Side-chain swaps in a minibinder against a plasmid stabilization protein

The target was a plasmid stabilization protein from Verrucomicrobiaceae, or possibly one domain of it: MTVHVLRSAHEDILKAARFYEKQEKGLGERVIAFLETEVMKLGETAGIHPVHRGFYRAVVQGAFPYYLIYYTVDSKGVHVRAILDHRRNPSKIRRRLRDV

The starting design was an 85-residue minibinder: DDDEEELSAEEFMILLQIFKLDFMEERLEEADWKNKERMLRFFRRMKEELRSVIESGPTSDEMAEESREIVLQVRRLFREFMKEA

The predicted pose of the binder on its target:
Amino acid sequence: MTVHVLRSAHEDILKAARFYEKQEKGLGERVIAFLETEVMKLGETAGIHPVHRGFYRAVVQGAFPYYLIYYTVDSKGVHVRAILDHRRNPSKIRRRLRDV
Amino acid sequence: DDDEEELSAEEFMILLQIFKLDFMEERLEEADWKNKERMLRFFRRMKEELRSVIESGPTSDEMAEESREIVLQVRRLFREFMKEA
Repeated sequence: MTVHVLRSAHEDILKAARFYEKQEKGLGERVIAFLETEVMKLGETAGIHPVHRGFYRAVVQGAFPYYLIYYTVDSKGVHVRAILDHRRNPSKIRRRLRDV
Repeated sequence: DDDEEELSAEEFMILLQIFKLDFMEERLEEADWKNKERMLRFFRRMKEELRSVIESGPTSDEMAEESREIVLQVRRLFREFMKEA
């Protein structure tokens, strides 16, 4: 499937990258590469994840295991709508999913 | 927001590479390295080339290969720079 990324979901990755770079030099680049890989995997795995609040939700595993990828599927492919650290801002998750 | 702008997979990947170069620039600006001005100009030129790849609209295979080679060159040179720091 063709992968599309909402600009706000792209910005979610940038925020994650800034957060980790402040903890250790070079860690921002690593989290970018990790999340990029997980997003692109959805081109092959889309539709297999559980549905939460009207969106598919992928729980990423590995080096940065606290991110949830929310996406939808239609005739044009996979649409990544949010990439969120579910531990930090539960109310933001609900708001983002209501608006997306 | 039903009308939110979307990125193609190719645009998404190249924009992330540009952002990684921003991190490398920030690290380089903080370093005390006598060649840092030359390296900063090189990183900025590489970002301009990556933006041009998006604007020119090449095939996804060409876009991925050009961006990957640029990033690998930048990483190699930056690693050599950091060994001397």

The site combined a strand edge with a helical surface. A short binder strand paired with the target's backbone around Val5, with further backbone hydrogen bonds to Val3 and Arg7 on either side. The binder's first helix lay across the target's Ile13, Leu14, Ala17, Ile32, Val39 and Met40, among polar residues such as His10, Glu21, Lys25, Glu29 and Glu36.

Structures and outcomes alike were computed rather than measured, each effect coming from a comparison of predicted interfaces. Every candidate was made from, and judged against, the best design so far, called the parent.

1. The first swap was F23L, in the binder's first helix, where Phe23 lay against the target's Ala17, Arg18, Glu21, Gly28, Glu29 and Ile32. The candidate's predicted hold on the target was firmer, and it became the parent. Leu23 touched less, settling on Gly28 and Glu29. A smaller side chain may have let the helix seat more comfortably, though the contacts alone did not explain the gain.

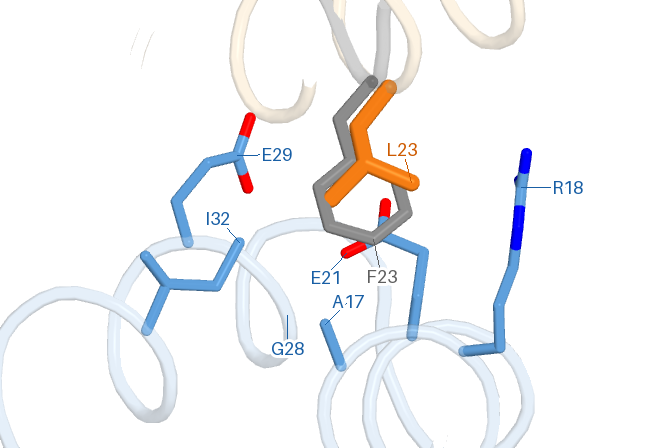
F23L, with the old side chain in gray, the new one in orange, and the target's Ala17, Arg18, Glu21, Gly28, Glu29 and Ile32 in blue. Only one of the repeated predictions is pictured each time, with dashes for its possible hydrogen bonds; the text goes by what most predictions agree on, which may be fewer bonds.

2. L15Y/M24F put aromatic rings at two positions on that helix. Binder Leu15 had grazed the target's Arg7 and His10, and binder Met24 its Glu29. The pair did not appreciably alter predicted binding, and the parent stayed. Tyr15 only brushed His10 and Phe24 only brushed Glu29, so the rings apparently found little surface to cover.

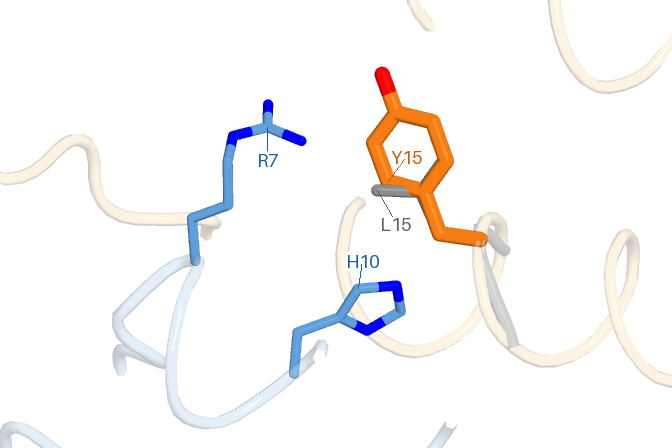
L15Y beside the target's Arg7 and His10.

3. L15R/R27E changed two charges along the helix. Binder Leu15 sat loosely by the target's Arg7 and His10, while binder Arg27 rested on Lys25 and formed a salt bridge with Glu29. Together the swaps boosted predicted affinity, and both were carried forward. Arg15 packed on His10 and Glu27 stayed on Lys25, yet each now had a like charge nearby, the target's Arg7 and Glu21 respectively. An acid might suit the neighborhood of Lys25, but neither swap could be credited separately.

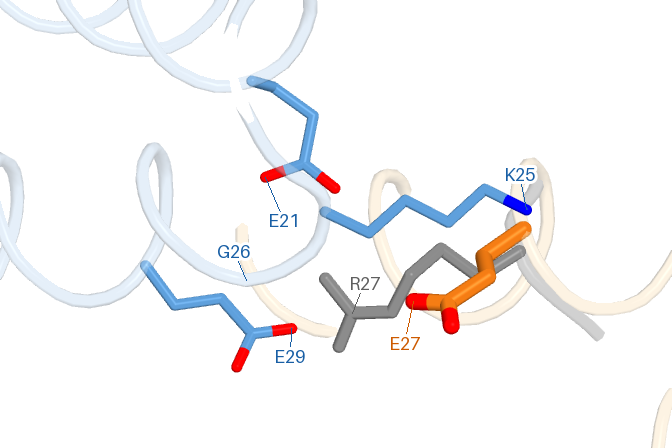
R27E with the target's Glu21, Lys25, Gly26 and Glu29.

4. Q17F replaced a first-helix glutamine that lightly touched the target's Glu36. Against the parent, the modelled grip was looser, and the swap was dropped. Phe17 found no lasting partner, and elsewhere the salt bridge from binder Arg75 to target Glu29 disappeared, as did the packing of binder Ala9 on Val3 and Leu23 on Glu21. A ring with no hydrogen-bond donor was probably a poor neighbor for a carboxylate.

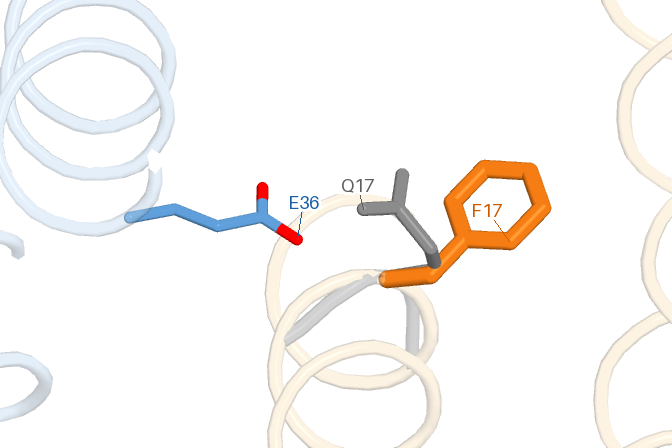
Q17F near the target's Glu36.

5. L7V shortened a side chain on the binder's strand, where Leu7 paired its backbone with the target's Val5 and packed on His10. In this binder, the swap was predicted to reduce binding, so leucine stayed. Val7 kept the backbone pairing but no longer reached His10, and binder Phe12 lost touch with the target's Met40. Valine generally favors strands, so the cost more likely lay in how the side chain fitted.

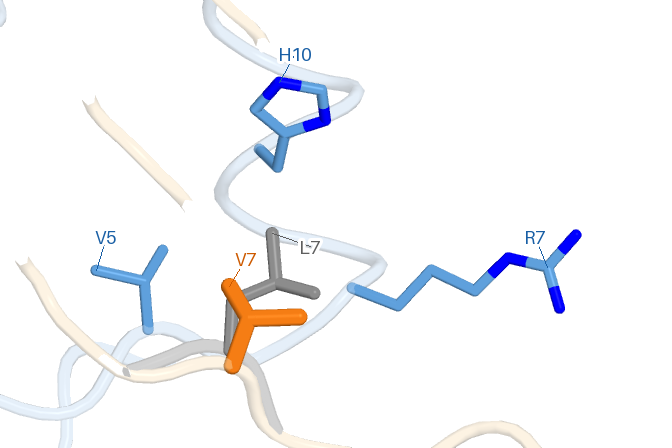
L7V with the target's Val5, Arg7 and His10.

6. D1N/F19A combined a swap at the binder's N-terminus, where Asp1 had no settled contact, with one in the first helix, where Phe19 covered the target's Leu14, Ala17, Arg18 and Ile32. The double swap raised computed affinity and gave a new parent. Asn1 hydrogen-bonded to the backbone of target Asp99, and Ala19 merely skimmed Leu14 and Ile32. Binder Lys20 gained packing on Ala33, and Leu23 on Glu29. Removing the ring may have let the helix settle, although the terminal swap could also have contributed.

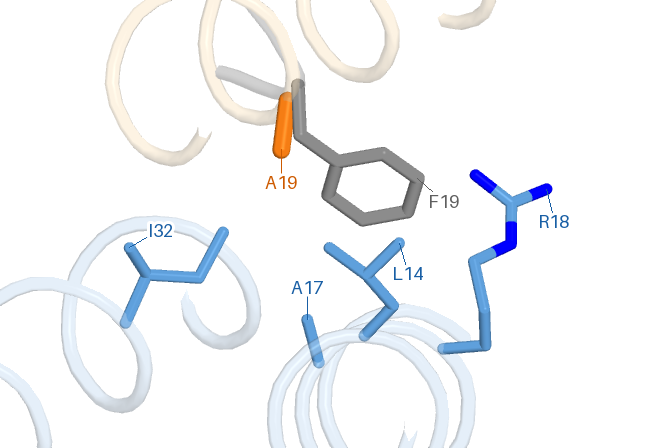
F19A facing the target's Leu14, Ala17, Arg18 and Ile32.

7. E5W/R75Y replaced two salt-bridging residues. Glu5, in the binder's opening loop, held the target's Arg7 by both charge and backbone, and Arg75, in the third helix, paired with Glu29. The predicted hold was firmer than the parent's, and both swaps were kept. Trp5 preserved the backbone bond, while Tyr75 packed on Glu29 and hydrogen-bonded to the backbone of target Gly26. Binder Leu7 also gained packing on Arg7, and Gln17 a hydrogen bond to Glu36. Exposed salt bridges often contribute little, so close packing may have been worth more, whichever swap was responsible.

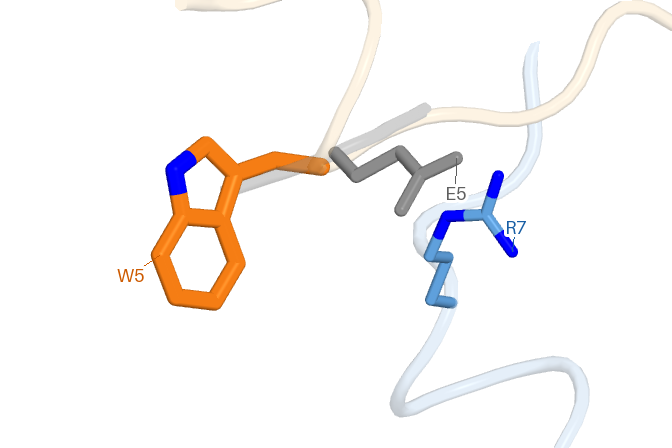
E5W next to the target's Arg7.

8. D3L/E4D altered the opening loop, where binder Asp3 barely reached the target's Arg7 and Glu4 made a backbone hydrogen bond to it. Predicted binding was essentially unchanged, and neither swap was kept. Leu3 had no steady partner, and Asp4 made the same bond as before. A main-chain contact would be expected to care little about side-chain length.

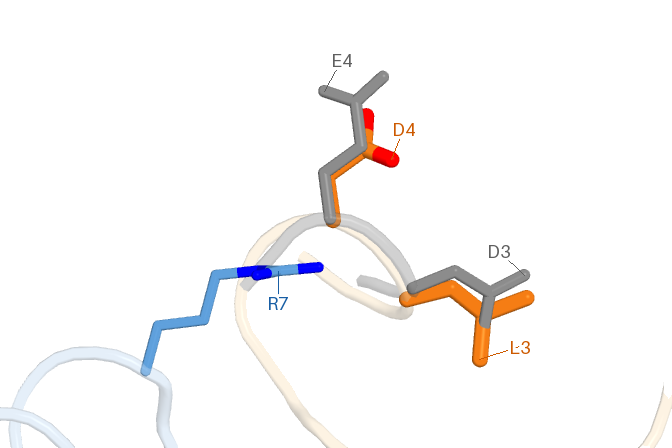
E4D and D3L near the target's Arg7.

9. D3P put proline into the same loop, in place of the aspartate that brushed the target's Arg7. The swap spared predicted affinity without adding to it, and the parent stood. Pro3, like leucine before it, made no lasting contact, which suggested that this position lay outside the working interface.

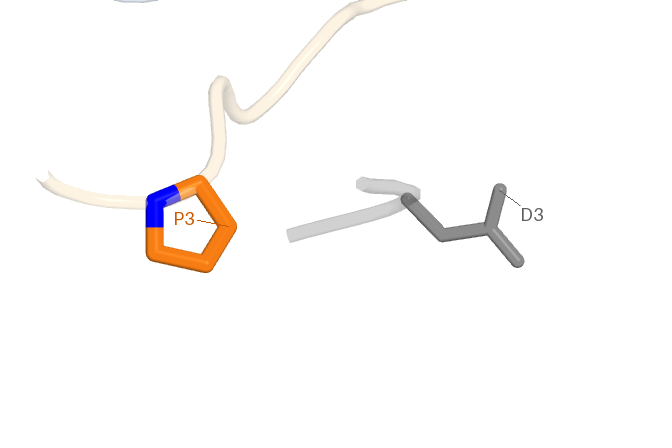
D3P, with the old binder laid onto the new pose and no target residue close enough to be drawn.

10. In E4H/K20R, binder Glu4 gave way to histidine at its backbone bond with the target's Arg7. Lys20, in the first helix, had lain across Glu29, Ile32 and Ala33 and formed a salt bridge with Glu36. The modelled hold was neither firmer nor looser, so the parent remained. His4 kept the backbone bond, Arg20 bridged both glutamates, and binder Arg68 joined in at Glu36. However, binder Met13 left the target's Met40, and Leu16 left His10 and Ile13. The added charge pairs may have been offset by lost packing.

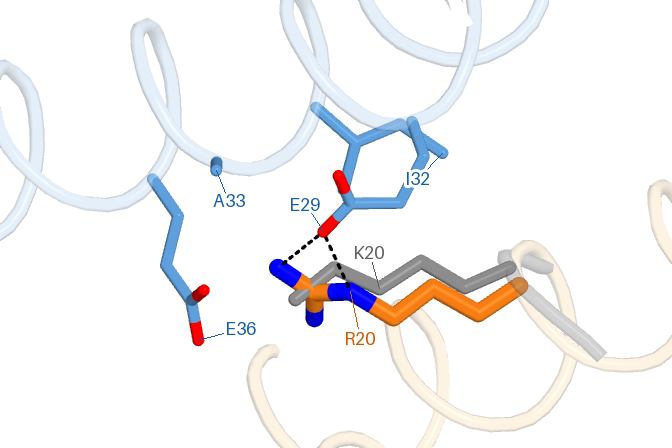
K20R among the target's Glu29, Ile32, Ala33 and Glu36.

11. L7I/Y75R touched both ends of the site. Binder Leu7 paired with the target's Val5 and packed on Arg7 and His10, while Tyr75 engaged Gly26 and Glu29. The combination weakened computed binding and was discarded. Ile7 kept the leucine's contacts and added packing on Val5. Arg75 recovered its salt bridge with Glu29 but gave up the tyrosine's packing and its bond to Gly26. That exchange was a plausible cause, though isoleucine, branched near the backbone like valine, might also have fitted less well.

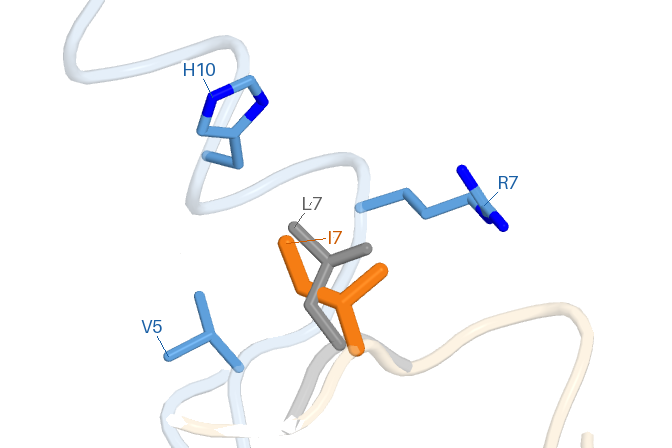
L7I with the target's Val5, Arg7 and His10.

12. L16N placed a polar side chain in the middle of the helical interface, where binder Leu16 packed on the target's His10, Ile13, Ile32 and Glu36. Predicted affinity was about the same, and leucine was retained. Asn16 hydrogen-bonded to His10 and Glu36 and still touched Ile32, although binder Lys20 lost its salt bridge to Glu36. The polar rim of this patch probably let an amide make up for the missing hydrophobic contact.

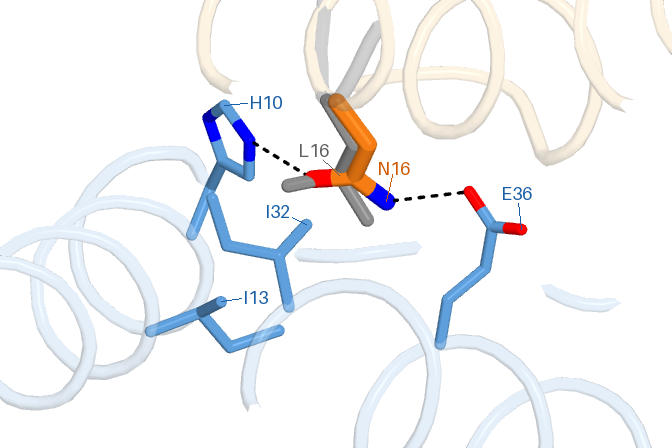
L16N among the target's His10, Ile13, Ile32 and Glu36.

13. M24Y/E27Q changed neighboring turns of the first helix. Binder Met24 by now packed on the target's Glu29, and Glu27 lay on Lys25, close to the like charges of Glu21 and Glu29. The predicted grip was far looser than the parent's, and the candidate was set aside. Tyr24 hydrogen-bonded to Glu29 and Gln27 to Glu21, but binder Met13, Gln17 and Lys20 lost contacts with Met40, Glu36 and Ala33 respectively. The helix may have shifted, though this pair could not show which swap mattered.

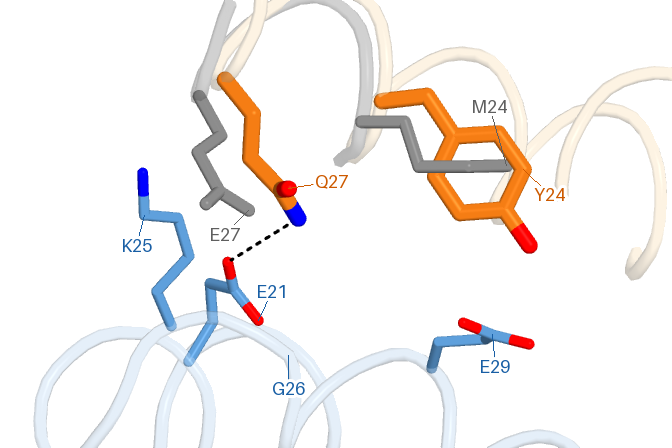
E27Q and M24Y with the target's Glu21, Lys25, Gly26 and Glu29.

14. E27Q came next on its own, removing the binder's negative charge beside the target's Lys25, Glu21 and Glu29. In this binder, it sharply reduced predicted binding, and Glu27 stayed. Gln27 still packed on Lys25 and hydrogen-bonded to both glutamates, while binder Tyr75 lost its contacts with Gly26 and Glu29. The local contacts looked better, so they did not explain the result. Attraction between the acid and Lys25 may have helped position this end of the helix.

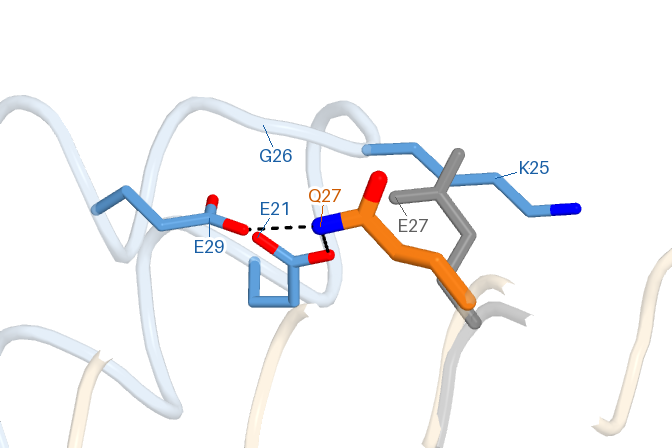
E27Q with the target's Glu21, Lys25, Gly26 and Glu29.

15. D3P/E27Q joined the loop proline, replacing binder Asp3 near the target's Arg7, to the glutamine, replacing Glu27 on Lys25. The pair severely compromised expected affinity and was not kept. Pro3 had no steady contact, Gln27 again bonded to Glu21 and Glu29, and binder Tyr75 and Met13 lost their links to Gly26 and Met40 respectively. Since D3P alone had been neutral, the loss most likely came from E27Q.

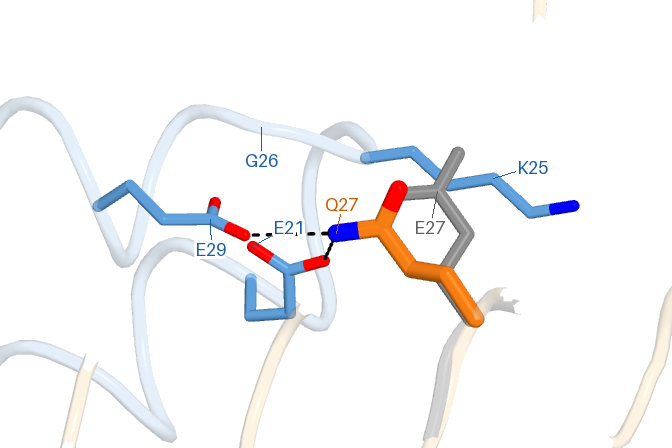
E27Q, from the D3P/E27Q candidate, beside the target's Glu21, Lys25, Gly26 and Glu29.

16. R15Y/E30A removed two charges from the first helix. Binder Arg15 packed on the target's His10 close to Arg7, and Glu30 just reached Lys25. The computed hold matched the parent's, so the parent continued. Tyr15 kept the His10 packing without the like-charge pairing, and Ala30 had no stable contact. Neither charge appeared important, unless their effects cancelled.

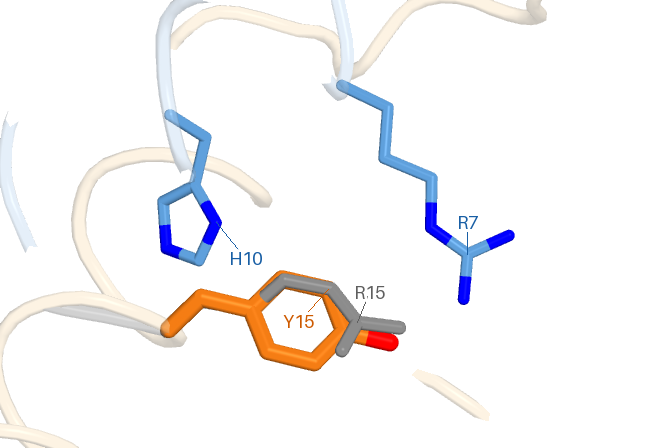
R15Y beside the target's Arg7 and His10.

17. L16H/Y75N replaced binder Leu16, which sat among the target's His10, Ile13, Ile32 and Glu36, and Tyr75, which engaged Gly26 and Glu29. Predicted binding fell steeply, and the candidate was dropped. No reliable bound arrangement emerged, so there were no new contacts to read. Polarity alone at position 16 was an unlikely cause, given the tolerance of asparagine. A rigid imidazole may have fitted badly there, or Asn75 may have been too short to stand in for tyrosine.

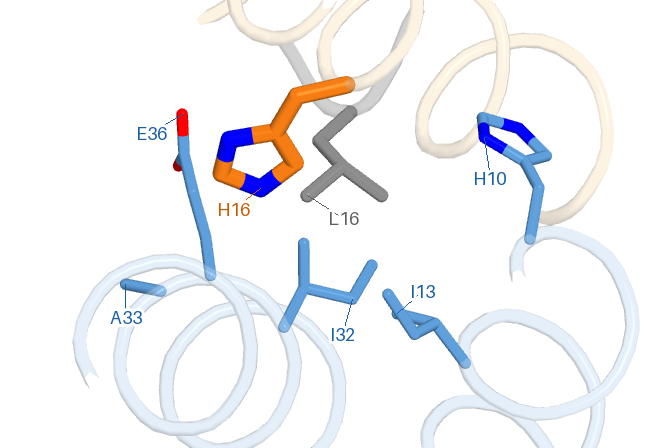
L16H with the target's His10, Ile13, Ile32, Ala33 and Glu36.

18. R15L/K20R restored the original leucine in place of binder Arg15, which lay by the target's His10 and Arg7, and replaced Lys20, which spanned Glu29, Ile32, Ala33 and Glu36. The swaps left predicted affinity about where it was, and the parent was retained. Leu15 packed on His10, and Arg20 again bridged both glutamates, while binder Met13, Leu16 and Gln17 lost contacts with Met40, Ile13 and Glu36 respectively. As before, extra salt bridges seemed to be traded against contacts along the helix.

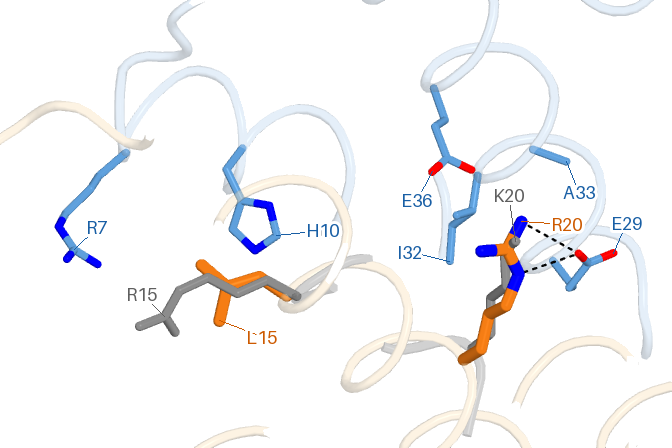
K20R and R15L with the target's Arg7, His10, Glu29, Ile32, Ala33 and Glu36.

The best design was candidate 7, which carried D1N/E5W/L15R/F19A/F23L/R27E/R75Y. It was predicted to bind far better than the starting design, with a confidently modelled interface.

Its sequence was: NDDEWELSAEEFMIRLQIAKLDLMEEELEEADWKNKERMLRFFRRMKEELRSVIESGPTSDEMAEESREIVLQVYRLFREFMKEA

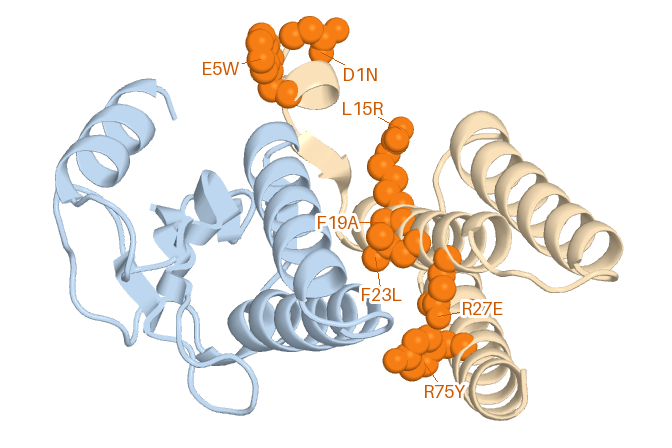
The final complex, with the target in pale blue, the binder in pale orange, and side chains that differ from the start as orange spheres.

For this target, the predictions favored a binder anchored by backbone bonds from positions 4, 5, 7 and 9 to the target's Arg7, Val5 and Val3, with leucine at 7 reaching His10. Binder Phe12, never swapped, covered the hydrophobic patch of target Val5, Ile13, Val39 and Met40. Position 16 accepted leucine or asparagine, Gln17 supplied a polar partner for target Glu36, and a basic residue at 20 complemented Glu29 and Glu36.

Farther along, they favored modest side chains facing the target's helices: leucine at binder position 23 and, less certainly, alanine at 19. Glutamate at 27, against target Lys25, was strongly preferred to glutamine despite the neighboring acids. Tyrosine at 75, reaching target Gly26 and Glu29, and tryptophan at 5 belonged to the best design, but neither was tested alone. Binder positions 3, 4, 15 and 30 looked permissive.

The predictions argued against valine at binder position 7, phenylalanine at 17, glutamine at 27, and the pairs L7I/Y75R and L16H/Y75N. Additional salt bridges or hydrogen bonds did not by themselves improve modelled binding, and they often came at the expense of packing elsewhere.